# Side-chain swaps in a nanobody against a BrnT family toxin

An arginine on a strand of the target, a BrnT family toxin, marked the site, offering a salt bridge right beside an exposed leucine. The binder was a 116-residue nanobody. All structures and binding effects described here were computed, and none was measured.

Target sequence: MSHLTFDWDPRKDASNRKKHDVSFNEAKTAFTDEFGRLIADPDHSTDEDRFILLGTSIHSRLLVVCHCVRDGETIRIISARKADKQERKTYEGYRYA

Starting nanobody: QVQLQESGGGLVQAGGSLRLSCVASGRIFSRVEMVWFRQAPGKERKFVAAIRREDTPDAESVKGRFTISRDNAKNTVHLQMNSLKPEDTAVYYCHSIDFSEYEAYWGKGTQVTVSS

Backbone model:
């Protein structure tokens, strides 16, 4: 058994808060949403496997959280924003189906 | 405590297939994420495929060739590996992530060797 940890670049967290009004501390709480969707990042040009979590945070906001999992014990948060109308519609269709 | 046990590894010719299994110690939760990683000698452990409820994202290097699935009645996760290539040679690890407790668990690994 090992502990799962989250990390991020503090400067990216600061710019994400300014741009999107979402902190990475809030973004990590969306991972506990049991109905969260795990989606491969559609941009396949990156060197690492990136994923999108579509999940509801502890503040009851539906978030789109871009992250990567390299070693299985640390999740690196890259960016986070609120879901748009279409993403919310897809999530609600999945959760309440 | 969760214990994970992999099986199904072995030696196979390129183009062949293998089916890996991972049995959890008595439970798999629908909200628990199950993941396969692999590690070639001298390399870092790399993501292969995950299953979270009905979402099954996979690495680009295995897309279309590997399929992850789950049998909740048997607390088992499978990795069906088709069209195997020598570069798929690695130790394959089963991995469980419980986000509610921030806990992660690893199996002991099973060796897959693909000869050309």
């Amino acid at each position: 058994m090992s502990h799962l940890t989250f990390d991020w670049d503090p400067r990216k967290d600061a710019s994400n808060r300014k741009k999107h009004d979402v902190s990475f501390n809030e973004a990590k709480t969306a991972f506990t949403d049991e109905f969260g969707r795990l989606i491969a990042d559609p941009d396949h040009s990156t060197d690492e496997d990136r994923f999108i979590l579509l999940g509801t945070s502890i503040h009851s906001r539906l978030l789109v959280v871009c992250h990567c999992v390299r070693d299985g014990e640390t999740i690196r948060i890259i960016s986070a924003r609120k879901a748009d109308k279409q993403e919310r519609k897809t999530y609600e269709g999945y959760r309440y189906a | 405590q969760v214990q994970l046990q992999e099986s199904g590894g072995g030696l196979v010719q390129a183009g062949g297939s293998l089916r890996l299994s991972c049995v959890a110690s008595g439970r798999i939760f629908s909200r628990v994420e199950m993941v396969w990683f692999r590690q070639a000698p001298g390399k870092e452990r790399k993501f292969v495929a995950a299953i979270r409820r009905e979402d099954t994202p996979d690495a680009e290097s295995v897309k279309g060739r590997f399929t992850i699935s789950r049998d909740n009645a048997k607390n088992t996760v499978h990795l069906q590996m088709n069209s195997l290539k020598p570069e798929d040679t690695a130790v394959y690890y089963c991995h469980s992530i419980d986000f509610s407790e921030y806990e992660a668990y690893w199996g002991k690994g099973t060796q897959v060797t693909v000869s050309s």

Numbering is sequential along each chain and follows no antibody scheme. At the start, the nanobody's CDR2 lay against target R37, L38 and the preceding loop, while CDR3 ran along the target's N-terminus. Every swap was made in the nanobody, and each mutant was compared with the reference, meaning the best design up to then.

## 1. Positions 53 and 104

With R to K at position 53 and A to G at position 104, predicted affinity fell. In CDR2, the lysine still rested on target F35 but lacked the arginine's hydrogen bond to target Y94. In CDR3, the glycine kept its backbone pairing with target S2 and added a hydrogen bond there. The lost bond or a more flexible backbone could have been responsible.

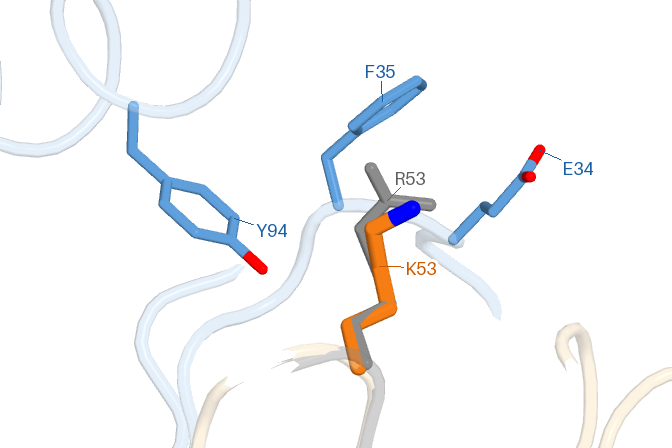
R to K at position 53 near target E34, F35 and Y94, with the old side chain gray, the new one orange and target residues blue. In every panel, a dashed line is a polar contact in that particular model; the description keeps to bonds found in a majority of the models.

## 2. Positions 55 and 103

Swapping D to E at position 55 and E to L at position 103 was predicted to destabilize the complex. The CDR2 glutamate preserved the salt bridge to target R37 and the hydrogen bond to the L38 backbone, and the CDR3 leucine reached target H3 as well as M1. However, nanobody R52 lost contact with target L38, and nanobody F99 with target T32. The longer acid may have nudged its neighbors out of place.

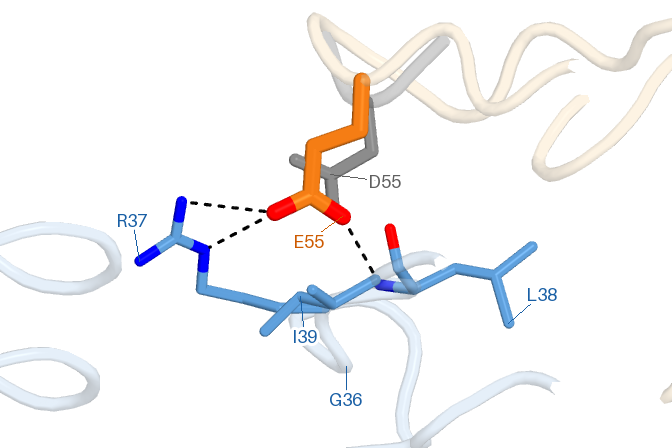
D to E at position 55 beside target R37 and L38.

## 3. Positions 55 and 104

The mutant with D to T at position 55 and A to S at position 104 was expected to be a much weaker binder. It could not be placed reliably on the target. Threonine has no charge to offer target R37, a plausible cause, although the serine was not tested separately.

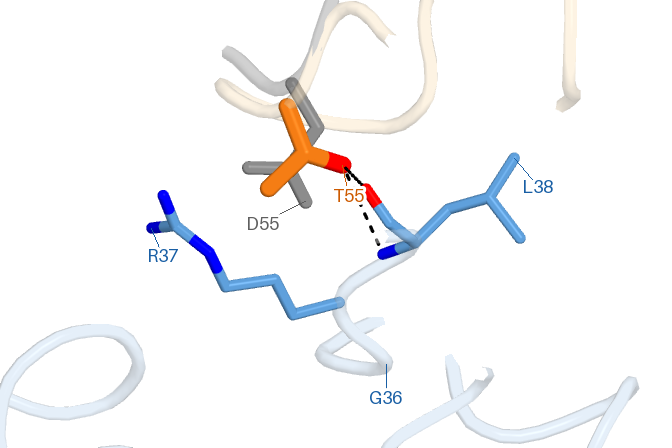
D to T at position 55 with target G36, R37 and L38.

## 4. Positions 55, 104 and 105

D to G at position 55, A to R at position 104 and Y to L at position 105 made the modelled interface deteriorate sharply. No dependable binding mode emerged. Glycine removed the acid facing target R37, arginine added bulk where CDR3 had paired with target S2, and leucine replaced a ring that had touched target M1.

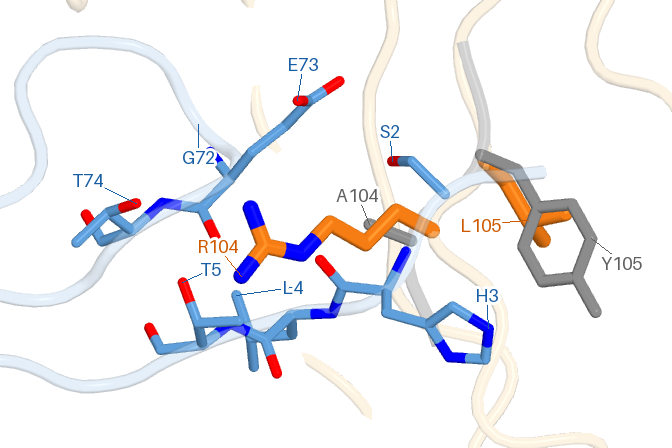
A to R at position 104 and Y to L at position 105, laid onto the earlier pose near target S2, H3, L4 and E73.

## 5. Positions 97, 104 and 105

After I to P at position 97, A to R at position 104 and Y to F at position 105, predicted affinity fell steeply. The nanobody's placement was again uncertain. Its I97 had leaned on target L4, and proline, which restricts the backbone and cannot donate a hydrogen bond, may have distorted CDR3. The bulky arginine was also a suspect.

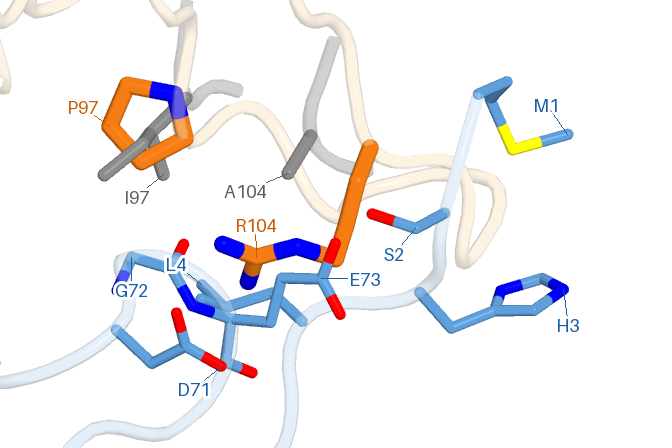
A to R at position 104 and I to P at position 97, laid onto the earlier pose near target S2, L4, G72 and E73.

## 6. Positions 31, 55 and 104

Combining R to K at position 31, D to V at position 55 and A to V at position 104 gave what was expected to be a weaker binder. The CDR1 lysine let go of target E34, and V55 had no lasting contact with the target. Nanobody R52 and R53 also lost their hold on target L38 and Y94, respectively. V104 gained packing against target S2, L4 and E73, apparently too little to compensate.

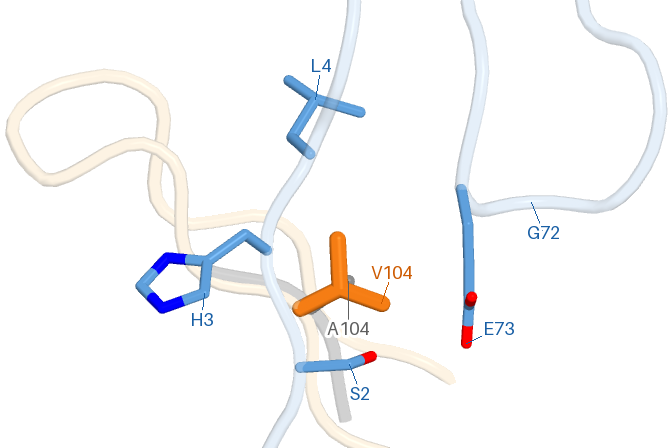
A to V at position 104 among target S2, L4 and E73.

## 7. Positions 53 and 55

The modelled interface deteriorated badly with R to I at position 53 and D to Q at position 55. No trustworthy complex was obtained. Isoleucine cannot hydrogen bond to target Y94, and neutral glutamine cannot form a salt bridge with target R37, so CDR2 may have lost too much polar support.

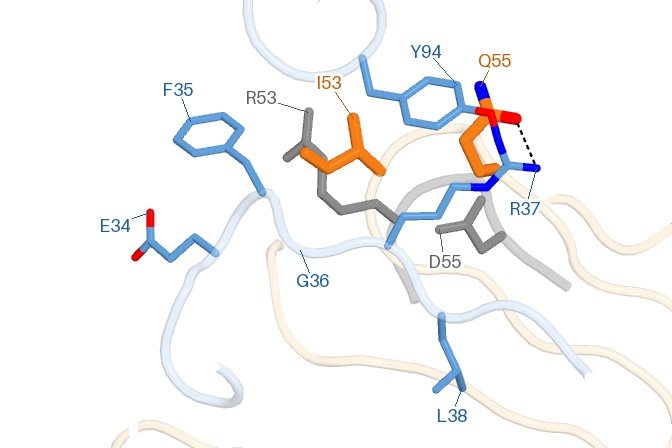
D to Q at position 55 and R to I at position 53 near target F35, R37, L38 and Y94.

## 8. Positions 33 and 99

E to P at position 33 together with F to Y at position 99 was predicted to destabilize the complex severely. The tyrosine met the same target residues as the phenylalanine: L4, F6, F31, T32 and I75. The CDR1 proline gave up only a glancing contact with target L38, yet nanobody R52 lost G36 and L38, and nanobody R53 its bond to Y94. Possibly the proline disturbed neighboring CDR2, or the added hydroxyl sat poorly in a largely nonpolar pocket.

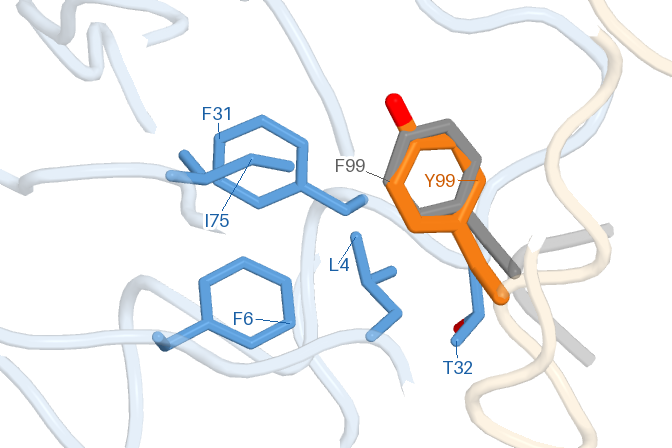
F to Y at position 99 among target L4, F6, F31, T32 and I75.

## 9. Positions 100 and 103

With S to Q at position 100 and E to L at position 103, predicted affinity rose. The short CDR3 serine had made no lasting contact, whereas glutamine reached the target's T32 backbone with a hydrogen bond, although nanobody F99 stopped touching that residue. Leucine kept the contact with target M1, a good match for its nonpolar character. The new bond was a likely contributor, but the swaps were not separated. Both were carried into the new reference.

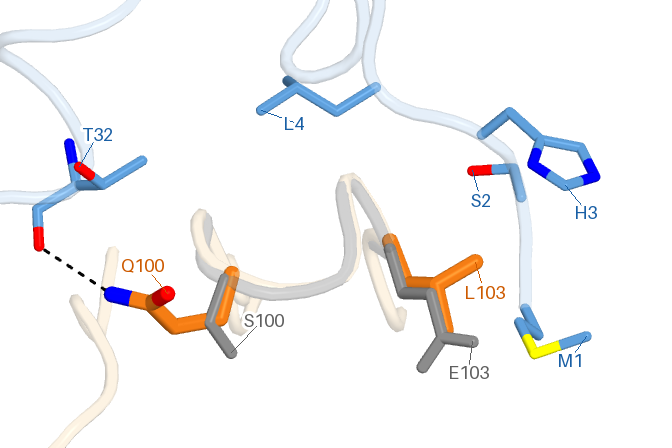
E to L at position 103 and S to Q at position 100 with target M1, H3 and T32.

## 10. Positions 52, 102 and 105

A mutant carrying R to I at position 52, Y to F at position 102 and Y to G at position 105 was expected to be a far weaker binder. Its position on the target was unresolved. In CDR2, R52 had hydrogen bonded to the backbone of target F31, D33 and G36, which an isoleucine side chain cannot do. In CDR3, F102 lacked only a hydroxyl, but G105 removed the ring that had met target M1.

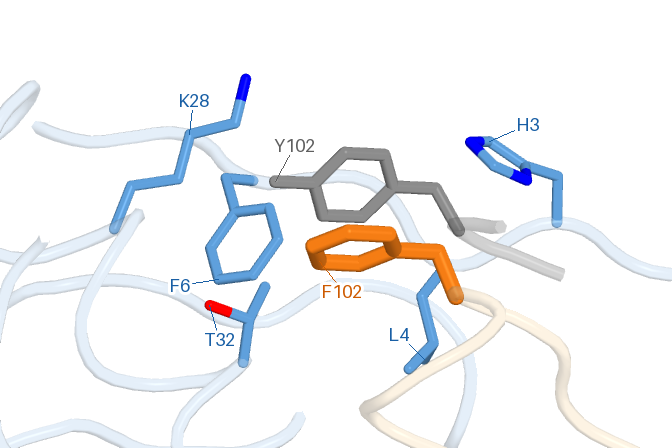
Y to F at position 102 near target L4, F6 and K28.

## 11. Positions 52, 55 and 97

R to H at position 52, D to G at position 55 and I to Y at position 97 sent predicted affinity sharply down. No convincing pose was found. Histidine is shorter than arginine and glycine has no acid, so the links to the target's loop backbone and R37 were probably both compromised. Tyrosine may also have crowded target L4.

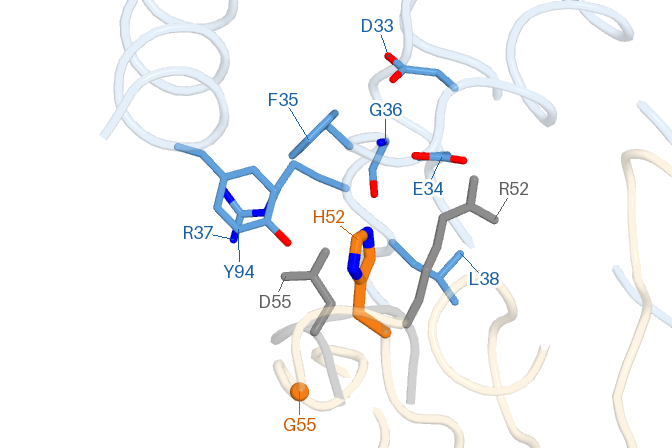
R to H at position 52 and D to G at position 55, laid onto the earlier pose near target D33, G36, R37 and L38.

## 12. Positions 54 and 100

Introducing E to Y at position 54 and Q to W at position 100 was predicted to destabilize the complex greatly. This mutant also lacked a reliable placement. Nanobody E54 had touched target Y94, and Q100 had bonded to the target's T32 backbone. Large rings may not have fitted at one or both sites.

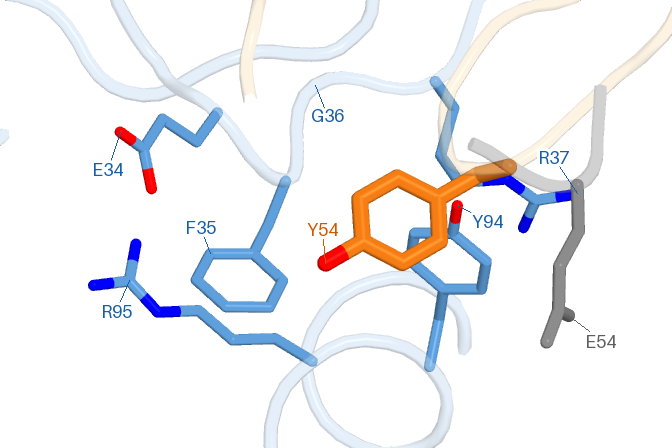
E to Y at position 54, laid onto the earlier pose near target R37, Y94 and R95.

## 13. Positions 53, 57 and 103

For R to L at position 53, P to T at position 57 and L to S at position 103, the modelled interface deteriorated greatly. The contacts did not explain this. L53 lay against target F35 and Y94, T57 retained target L38, A40 and F51, and S103 still met target M1. One possibility was that the new hydroxyls suited their nonpolar partners poorly.

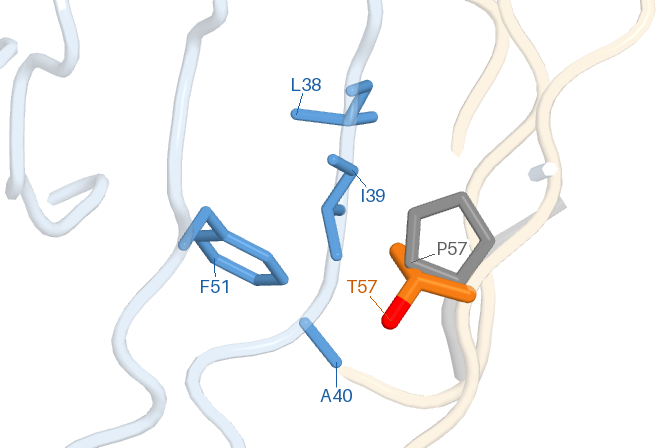
P to T at position 57 against target L38, I39, A40 and F51.

## 14. Positions 57, 97 and 102

For P to V at position 57, I to M at position 97 and Y to L at position 102, the modelled interface improved. The CDR2 valine added target I39 to the proline's contacts with L38, A40 and F51. Methionine stayed on target L4, and leucine kept its backbone pairing with L4 while giving up F6 and K28. Elsewhere, nanobody R52 reached target L53, nanobody A104 met target L4, and the nanobody's E60 backbone bonded to target D49.

Valine resembles threonine in shape but has no hydroxyl, which suggested that this strand surface preferred a nonpolar partner, though no swap was isolated. All three were kept, and this mutant became the reference.

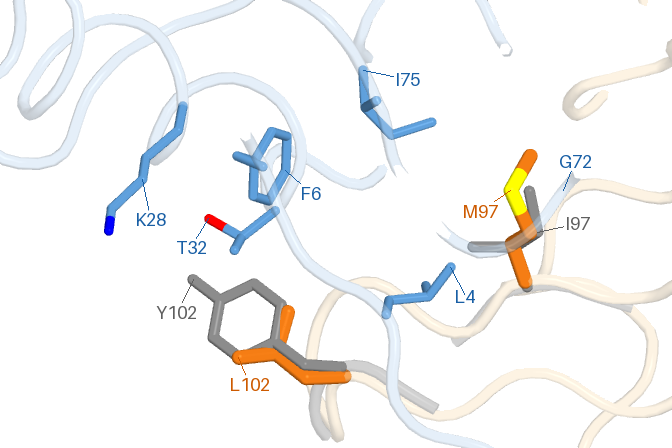
Y to L at position 102 and I to M at position 97 near target L4, F6 and K28.

## 15. Positions 52, 54 and 56

Predicted affinity fell a long way with R to H at position 52, E to I at position 54 and T to K at position 56. Histidine still touched target L38 but made none of the arginine's bonds to the target's F31, D33 and G36 backbone, probably a major loss. Isoleucine settled against target Y94, while position 56 had no lasting target contact before or after.

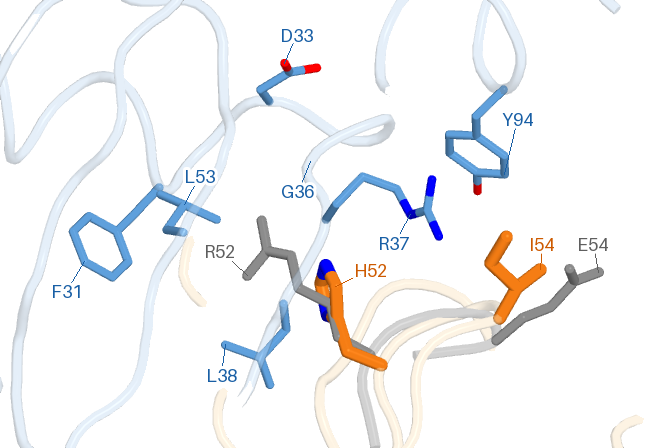
R to H at position 52 and E to I at position 54 with target F31, D33, G36, L38 and Y94.

## 16. Positions 52 and 54

R to H at position 52 and E to I at position 54, this time alone, were expected to give a weaker binder. Histidine again lacked the backbone bonds, while isoleucine lay against target R37 and Y94. The drop was smaller than in the previous mutant, implying that K56 had added a penalty without steadily touching the target. Repulsion from target R37 was one conceivable reason.

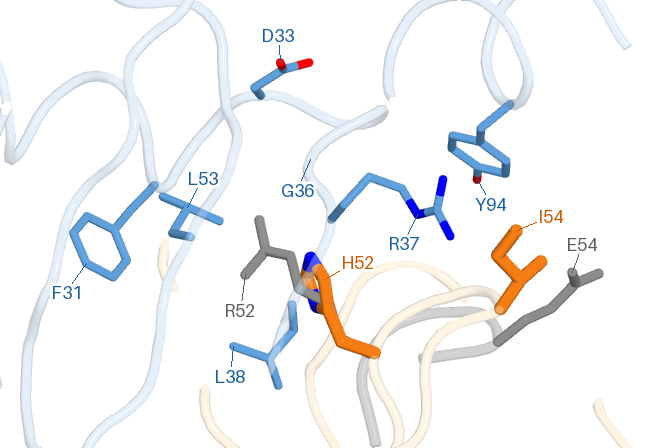
R to H at position 52 and E to I at position 54 near target G36, R37, L38 and Y94.

## 17. Positions 53 and 59

The pairing of R to S at position 53 and A to P at position 59 was predicted to destabilize the complex heavily. Serine kept a hydrogen bond to target Y94 but left F35. Proline lost the alanine's faint contact with target D49, and the bond from nanobody E60 to D49 vanished too. Nanobody F37 and R52 also slipped off target D71 and L53, so the proline may have reshaped the end of CDR2.

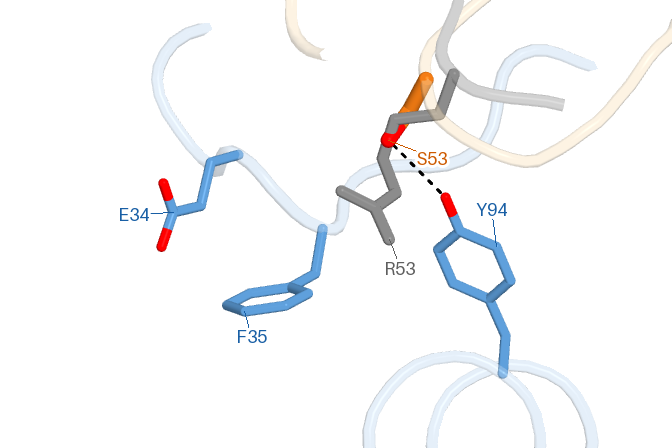
R to S at position 53 near target E34, F35 and Y94.

## 18. Positions 53 and 54

With R to G at position 53 and E to I at position 54, predicted affinity was essentially unchanged. Glycine left target F35 and only grazed Y94, while isoleucine packed against target R37 and Y94, perhaps making up the difference. Nanobody R53 was therefore dispensable in this setting, and the histidine became the likelier culprit in mutant 16. The reference stayed as it was.

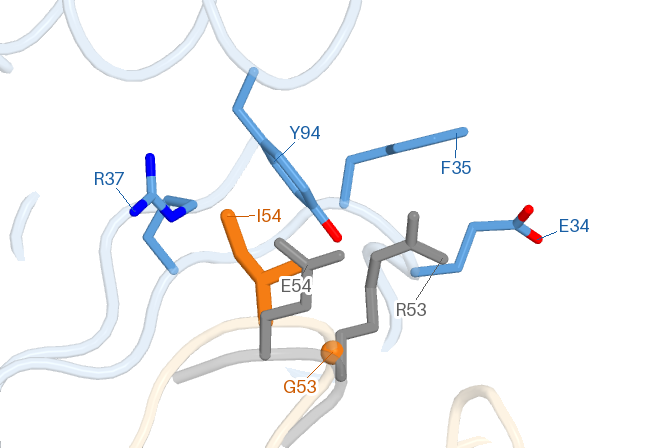
R to G at position 53 and E to I at position 54 with target F35, R37 and Y94.

## What the target wants from a binder

The best design overall was mutant 14, which carried V57, M97, Q100, L102 and L103. It was expected to be a much stronger binder than the starting nanobody, and its interface was modelled with confidence.

Final nanobody: QVQLQESGGGLVQAGGSLRLSCVASGRIFSRVEMVWFRQAPGKERKFVAAIRREDTVDAESVKGRFTISRDNAKNTVHLQMNSLKPEDTAVYYCHSMDFQELLAYWGKGTQVTVSS

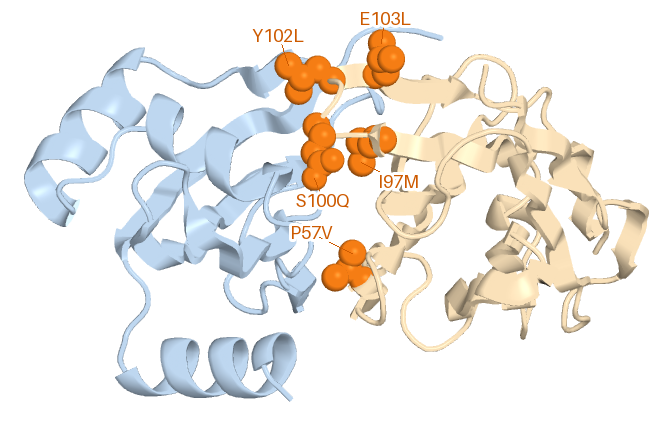
The final complex, with the target pale blue, the nanobody pale orange and the side chains that differ from the start as orange spheres.

In CDR2, the predictions favored arginine at position 52, bonding to the target's F31, D33 and G36 backbone, and aspartate at position 55, pairing with target R37. Every mutant that replaced either fared worse, though always alongside other swaps. A compact nonpolar residue at position 57 suited the target's L38, I39, A40 and F51. Nanobody R53 engaged target F35 and Y94, but glycine served about as well when paired with I54.

In CDR3, they favored phenylalanine at position 99 against target L4, F6, F31 and I75, and glutamine at position 100 to reach the T32 backbone. Aliphatic or methionine side chains at positions 97 and 102 to 104 suited target M1 and L4, with the backbone at 102 and 104 pairing to L4 and S2. Nanobody F37, F47, H95 and W106 covered target F51 and the stretch from V69 to E73, but were never varied.

The predictions argued against lysine at position 56. Less certainly, since these swaps came in groups, they disfavored proline at 33, 59 or 97, hydroxyls at 57, 99 or 103, large rings at 54 or 100, and arginine at 104.